# Designing a minibinder against phosphohistidine phosphatase SixA

Our target is phosphohistidine phosphatase SixA from Ignavibacteriota, with this sequence: MLLYIVRHGIAERPNGFMQDRDRSLTEEGKTIVSQLGKALFKKGVHPDAIITSPYLRAKQTADLLAAGLNPPSIVEVDDRLKPNSTPALLQEILMEHSGAESIMIVSHEPAVSDFATALCANNADRVYGFSPSSVCCVVIESIPTIRGSLYWFESAEEIIRSMS

We start from this minibinder: SEEEEVAKLLEELNAEFKKLRKSNLSNLAKAKKAEAGMKVIEKLMKKYAKNPAAALAFLLVYYKFRFLYRKAGYLAYYEEAEKKGISIQ

Backbone model:
């Protein structure tokens, strides 16, 4: 199974009058994510499902990525992908999706870095830093004892440029 | 033995899953067969409930059929919407 780990796109800065979960993507963020979805499709990325944090910026990222695919991928909302997510919570999600050939998850820093570190034990010394809309592809080698290996890890700009 | 019975059932269920996933059946037919597989596995989970290792192994195969049911059901719905010119995005 292929797992695509995605950090949500560029979001509006926090302000004192909105809840963090309601903070949306910027217009720049939406444009980049839409371009990324089309580039991912050209790259051969077509997840069976996109599973996203319920936070607005993550949900918007997932919806825009799905729209770039043909047919569009199913978007599922899962509370376990909120900013305080952990590798143990990701393991539960992967177990529940063991029938998939590929899945994509959309979540937040530092959770996405923690996921990559936990899954890619053969690269334990590698620092995983996710820019907004960056994508880490992991080959999942076993379930339920989750173990994986890094296939590729690229910024949104790198992916868009390579498929242009 | 119970272990041998469970191992044979798991082998048959995983083979049925692989066959169904790669079949040329319509998405609606895949969804119906996947749902039937889920119901069979639900009965097996109850039958072997006192064996935690067997129950977990059947749960993992249940998740495989449930995912195929959801995916095929979505694709069947999408195909119907496309035929009618209805956007589902």

The structures are computer models, and every effect on binding is predicted from them rather than measured.

## Along the binder's third helix

If we introduce L60M into the binder, binding is predicted to weaken relative to the starting design. Leu60, on the third helix, rests against the target's Met95 and Pro144 and makes a backbone hydrogen bond to Ser98. Methionine keeps only the contact with Met95. Both side chains are hydrophobic, so the difference is probably shape, with branched leucine filling this spot better than a flexible, linear chain. We keep leucine.

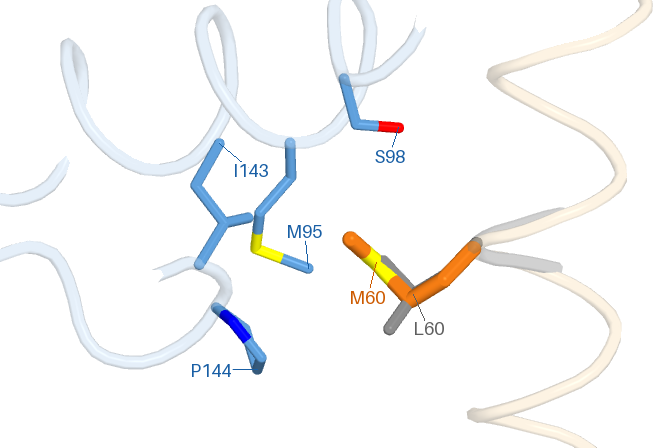
L60M beside the target's Met95, Ser98, Ile143 and Pro144, with the old side chain in gray, the new one in orange and target residues in blue. Only one of the repeated predictions is pictured each time, with dashes for its possible hydrogen bonds; the text follows the consensus of the predictions, so the two can differ.

K71L leaves the binder's predicted hold on the target far looser. Lys71, farther along the same helix, lies against the target's Asp48 and forms a salt bridge with it. With leucine there, the model cannot place the binder reliably, so we have no new contacts to inspect. The likely problem is that an exposed carboxylate loses its positive partner and faces a hydrocarbon instead. Lysine stays.

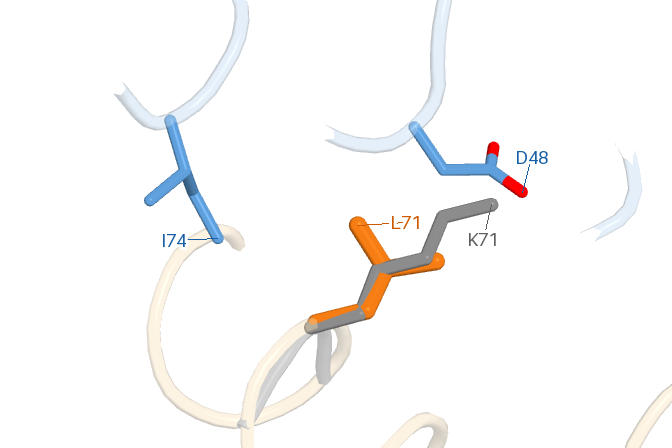
K71L laid onto the earlier design's pose, with the target's Asp48 and Ile74.

Under Y77A, predicted binding is essentially unaffected. Neither the binder's Tyr77 nor the alanine replacing it makes a lasting contact with the target, which probably explains why so large a ring can go. Elsewhere, the binder's Arg21 reaches the target's Glu101, and its Phe67 reaches Ala49, without a net gain. We stay with the starting design.

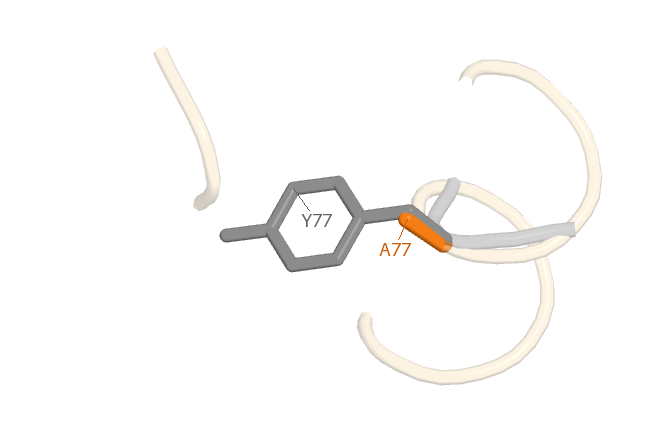
Y77A, with no target residue close enough to be drawn.

## Around the target's Glu96 and the Gly99 loop

With K64S in place, the binder is expected to bind about as well as before. Lys64, on the third helix, lies across the target's Ser98 and Gly99, while the short serine only grazes them. Meanwhile, the binder's Arg21 gains a hydrogen bond to the Gly99 backbone and a contact with Glu101. Either the lysine's packing matters little or the arginine makes up for it. The mutation is not kept.

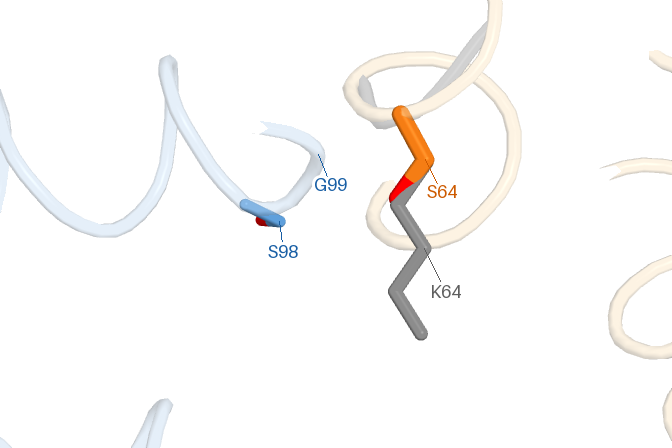
K64S next to the target's Ser98 and Gly99.

If we make F17W, on the binder's first helix, predicted binding stays about the same. Phe17 sits against the target's Gly99, and tryptophan does likewise. Glycine has no side chain, so it exposes a stretch of backbone that either flat ring can plausibly cover. A salt bridge also appears between the binder's Arg21 and the target's Glu101, with no overall benefit. We keep phenylalanine.

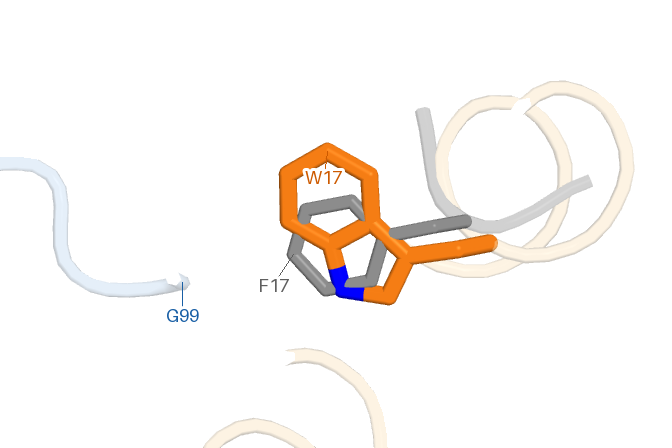
F17W beside the target's Gly99.

R66N leaves the computed hold on the target tighter. Arg66, on the third helix, only brushes the target's Glu96, and asparagine makes no steady contact at all. The other changes happen at a distance. The binder's Arg21 gains a hydrogen bond to the Gly99 backbone, Phe67 reaches the target's Ala49, and Tyr74 reaches Ser73, while Leu60 loses its backbone hydrogen bond to Ser98.

Perhaps removing a long side chain lets the helix settle differently, but the contacts alone do not explain the gain. We carry R66N forward, and this variant becomes the best design so far.

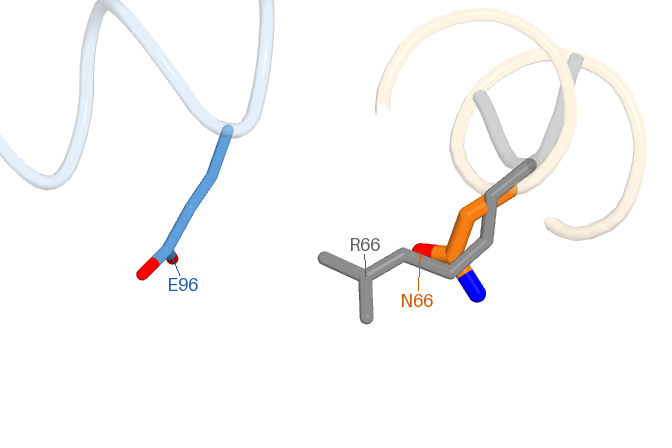
R66N near the target's Glu96.

## The target's Asp48 and the Pro71–Pro72 loop

Under K71L, now on top of R66N, predicted binding is far worse than for the best design so far. The binder's Lys71 still forms its salt bridge with the target's Asp48 in that design, and leucine again leaves us without a dependable model of the complex. Seeing this in both backgrounds strengthens the inference that the charge pair anchors the interface. We keep Lys71.

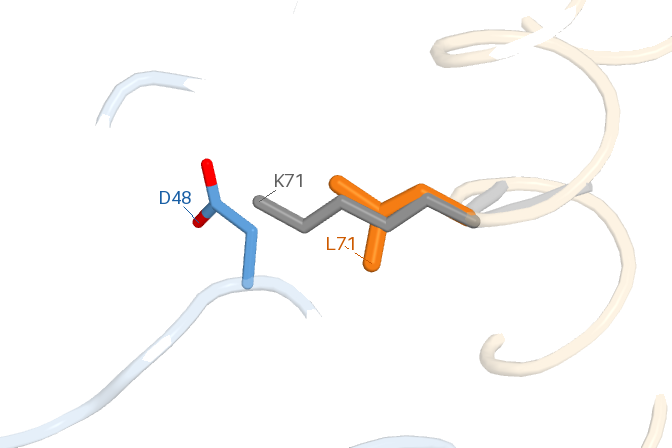
K71L laid onto the earlier design's pose, beside the target's Asp48.

With Y78W in place, the binder is expected to bind far less well. Tyr78, on the third helix, lies against the target's Pro71 and Pro72, and aromatic faces generally pair well with proline rings. Tryptophan is aromatic too, yet the model finds no convincing arrangement for this variant. Its larger ring system may not fit against this stiff loop, though without a reliable structure that remains a guess. Tyrosine stays.

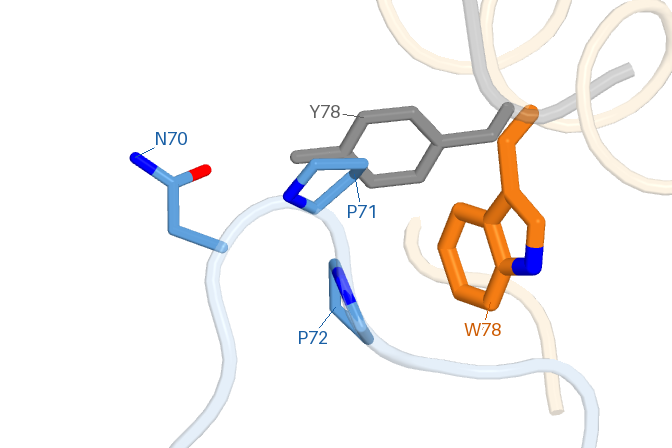
Y78W laid onto the earlier design's pose, with the target's Asn70, Pro71 and Pro72.

If we introduce F67G, binding is predicted to weaken sharply. The binder's Phe67 sits in the middle of the interface, touching the target's Asp48, Ala49, His97, Gly99 and Ala100. With glycine, the position of the binder becomes uncertain. Removing the ring presumably empties the space among those residues, and glycine also tends to destabilize helices. We retain phenylalanine.

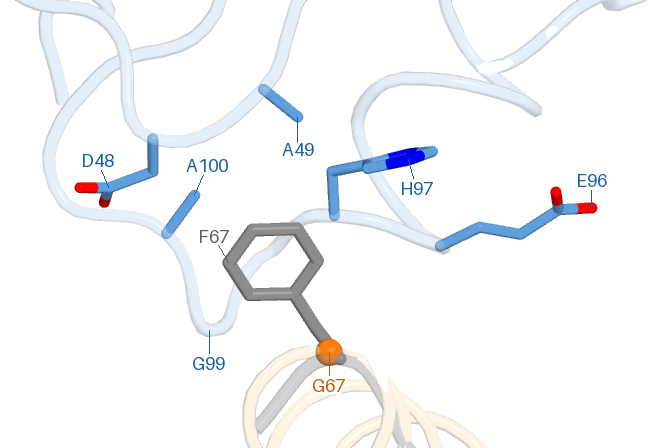
F67G laid onto the earlier design's pose, with the target's Asp48, Ala49, Glu96, His97, Gly99 and Ala100.

## The binder's first and second helices

A31K leaves the predicted hold on the target much as it was. The binder's Ala31 is on the second helix and has no persistent contact with the target, and neither does lysine. A positive charge added here apparently has no partner within reach. We do not take it forward.

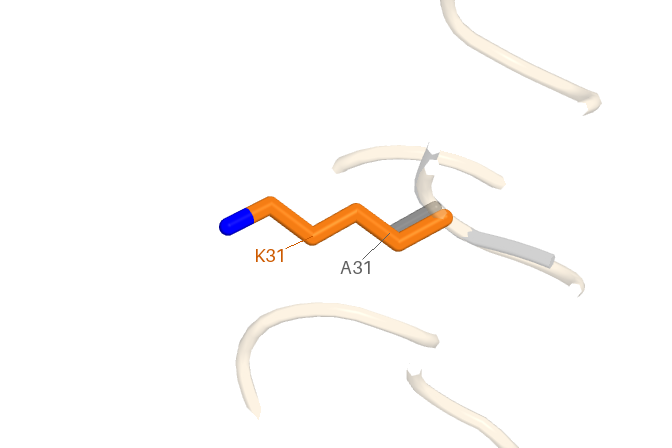
A31K, with no target residue near enough to be shown.

Under R21P, computed binding is worse. In the best design so far, Arg21 reaches from the first helix to donate a hydrogen bond to the backbone of the target's Gly99. Proline has neither the reach nor the donor groups, and it makes no stable contact. It also lacks the backbone NH used in helical hydrogen bonding, so both the lost bond and a disturbed helix may contribute. Arginine stays.

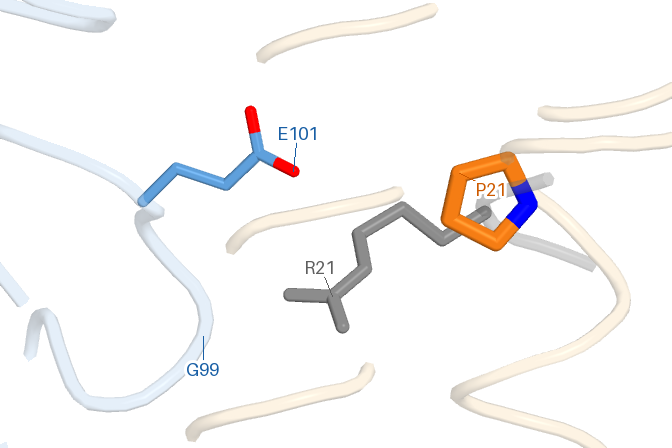
R21P with the target's Gly99 and Glu101.

## The target's Glu76, Met95 and Pro144

With R70Y in place, the binder is expected to bind less well. Arg70, on the third helix, forms a salt bridge with Glu76 on a target strand. Tyrosine makes a hydrogen bond to that glutamate and lies against both it and Ile74, while the binder's Tyr78 gains a hydrogen bond to the target's Asn70.

Notice what we give up, though. Along with the salt bridge, the binder loses the bond from Arg21 to Gly99 and the contact between Tyr74 and Ser73. The new neutral contacts seem not to repay those losses, so we keep Arg70.

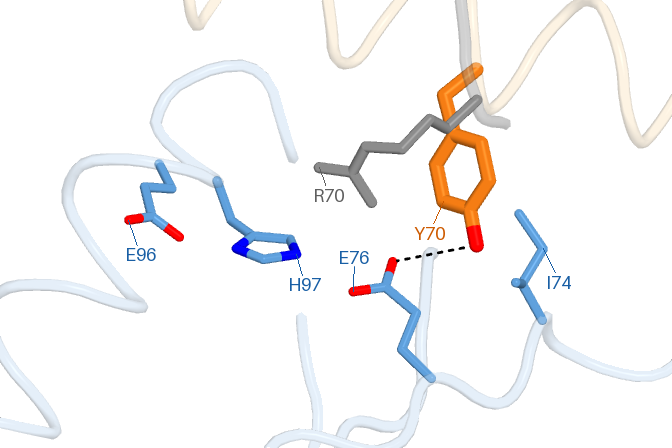
R70Y among the target's Ile74, Glu76, Glu96 and His97.

If we make L56F, binding is predicted to improve. Leu56 sits on the third helix, one turn before Leu60, and makes no consistent contact with the target. Phenylalanine reaches the target's Met95 and Pro144, joining Leu60 on that hydrophobic patch. The longer, flat side chain probably buries nonpolar surface that leucine leaves exposed, and no other contact is lost. We carry L56F forward with R66N as the best design so far.

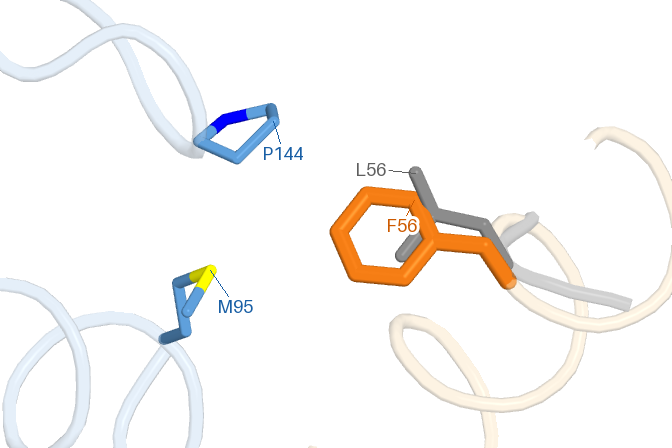
L56F beside the target's Met95 and Pro144.

Y63E leaves the modelled hold on the target far looser than that of the design we just adopted. The binder's Tyr63, also on the third helix, covers Met95 and Glu96 on a target helix. Glutamate loses Met95 and touches only Glu96. We probably pay twice, by giving up aromatic packing on methionine and by bringing negative charges together. Tyrosine stays.

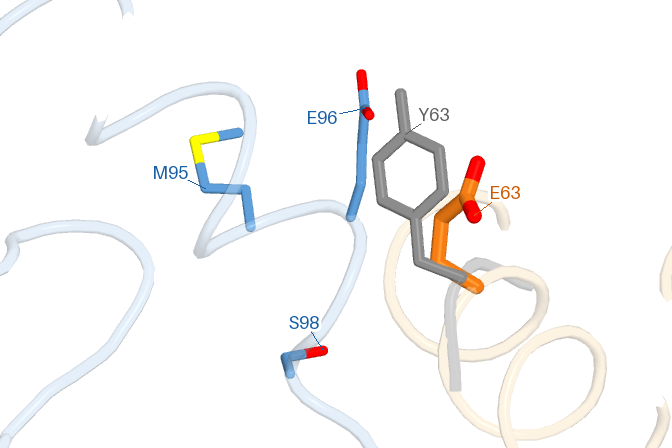
Y63E with the target's Met95, Glu96 and Ser98.

## Back at the Gly99 loop

Under F17Q, predicted binding is worse. The binder's Phe17 covers the target's Gly99, whereas glutamine makes no sustained contact. The hydrogen bond from Arg21 to Gly99 also disappears, as does a contact between the binder's Leu75 and the target's Pro71. Recall that tryptophan is tolerated here. Together, these variants suggest that the position needs a broad, hydrophobic face, which a flexible amide cannot supply. We keep Phe17.

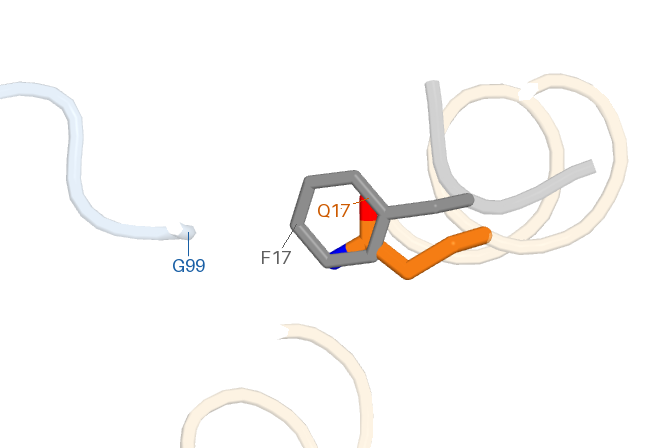
F17Q near the target's Gly99.

With K64E in place, the binder is expected to bind more weakly. At this stage, the binder's Lys64 touches the target's Gly99, and glutamate touches both Ser98 and Gly99, so packing does not account for the decline. Charge is a likelier cause, since this face of the target carries Asp48, Glu96 and Glu101. That would also fit the earlier tolerance of neutral serine. Lysine stays.

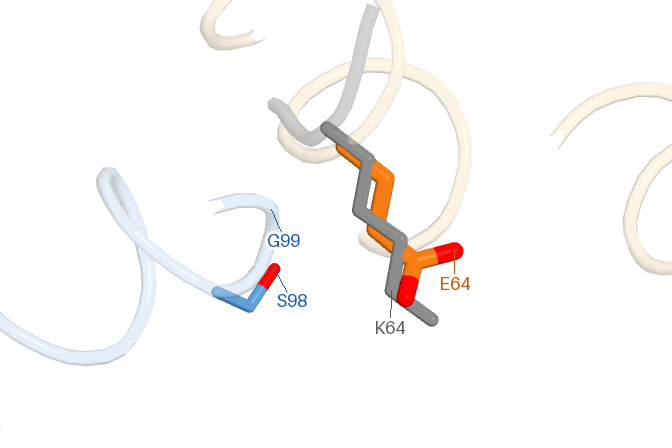
K64E beside the target's Ser98 and Gly99.

If we introduce F67Y, predicted binding weakens greatly. Like the binder's Phe67, tyrosine contacts the target's Asp48, His97, Gly99 and Ala100, and it even adds a hydrogen bond to the Asp48 backbone. But it loses Ala49, and farther along the helix Tyr74 lets go of the target's Ser73 and Leu75 of Pro71. The extra hydroxyl may keep the ring from seating fully and so shift the helix. Taken with the glycine variant, this suggests a site closely matched to phenylalanine, which we retain.

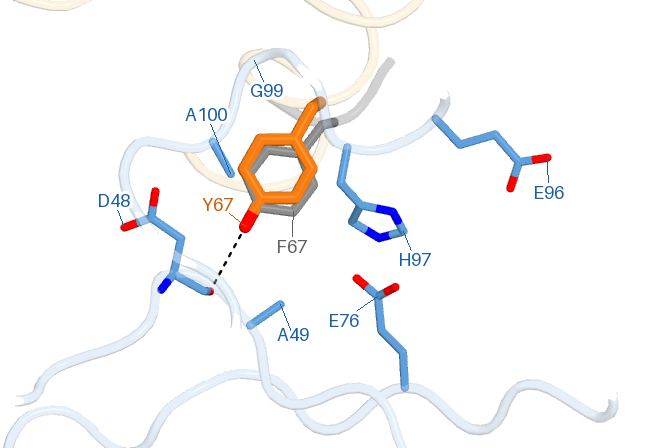
F67Y among the target's Asp48, Ala49, Glu76, Glu96, His97, Gly99 and Ala100.

## What the target wants from a binder

The best design overall carries R66N and L56F. It is predicted to bind far better than the starting design, and its interface is modelled with confidence.

Here is its sequence: SEEEEVAKLLEELNAEFKKLRKSNLSNLAKAKKAEAGMKVIEKLMKKYAKNPAAAFAFLLVYYKFNFLYRKAGYLAYYEEAEKKGISIQ

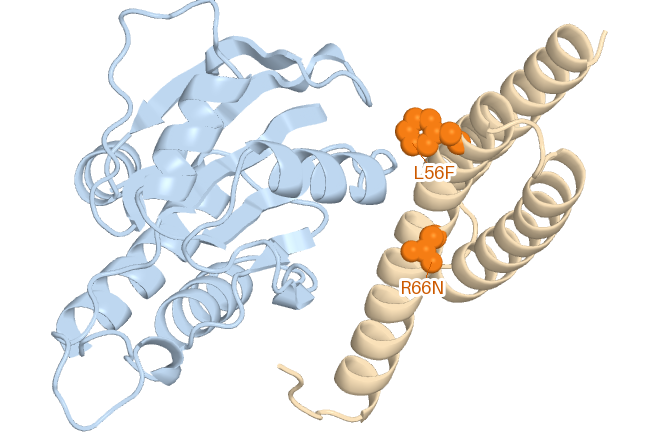
The whole final complex, with the target in pale blue, the binder in pale orange and the side chains that differ from the start as orange spheres.

The predictions favor an interface carried by the binder's third helix, with Phe67 at its center, between the target's Asp48 and the Gly99 loop. On one side, they favor hydrophobic cover from Phe56 and Leu60 over Met95 and Pro144, with aromatic Tyr63 over Met95 and Glu96. On the other, they favor Tyr78 against Pro71 and Pro72. The binder's Tyr74, hydrogen bonded to the Pro72 backbone, and Leu75 also touch that loop, though neither is tested by mutation.

The predictions also favor positive partners for the target's acids, above all Lys71 for Asp48, and also Arg70 for Glu76. From the binder's first helix, they favor an aromatic ring at position 17 and the hydrogen bond from Arg21, both directed at Gly99. Asparagine is preferred to arginine at binder position 66 for reasons that remain unclear, while positions 31 and 77 tolerate the changes tried.

What the predictions disfavor in the binder is negative charge at 63 or 64, loss of the positive charge at 70 or 71, methionine at 60, glutamine at 17 and proline at 21. They also argue against removing the ring at 67 or enlarging those at 67 and 78. On this surface, a new hydrogen bond is not expected to pay for disturbing a close fit or breaking a salt bridge.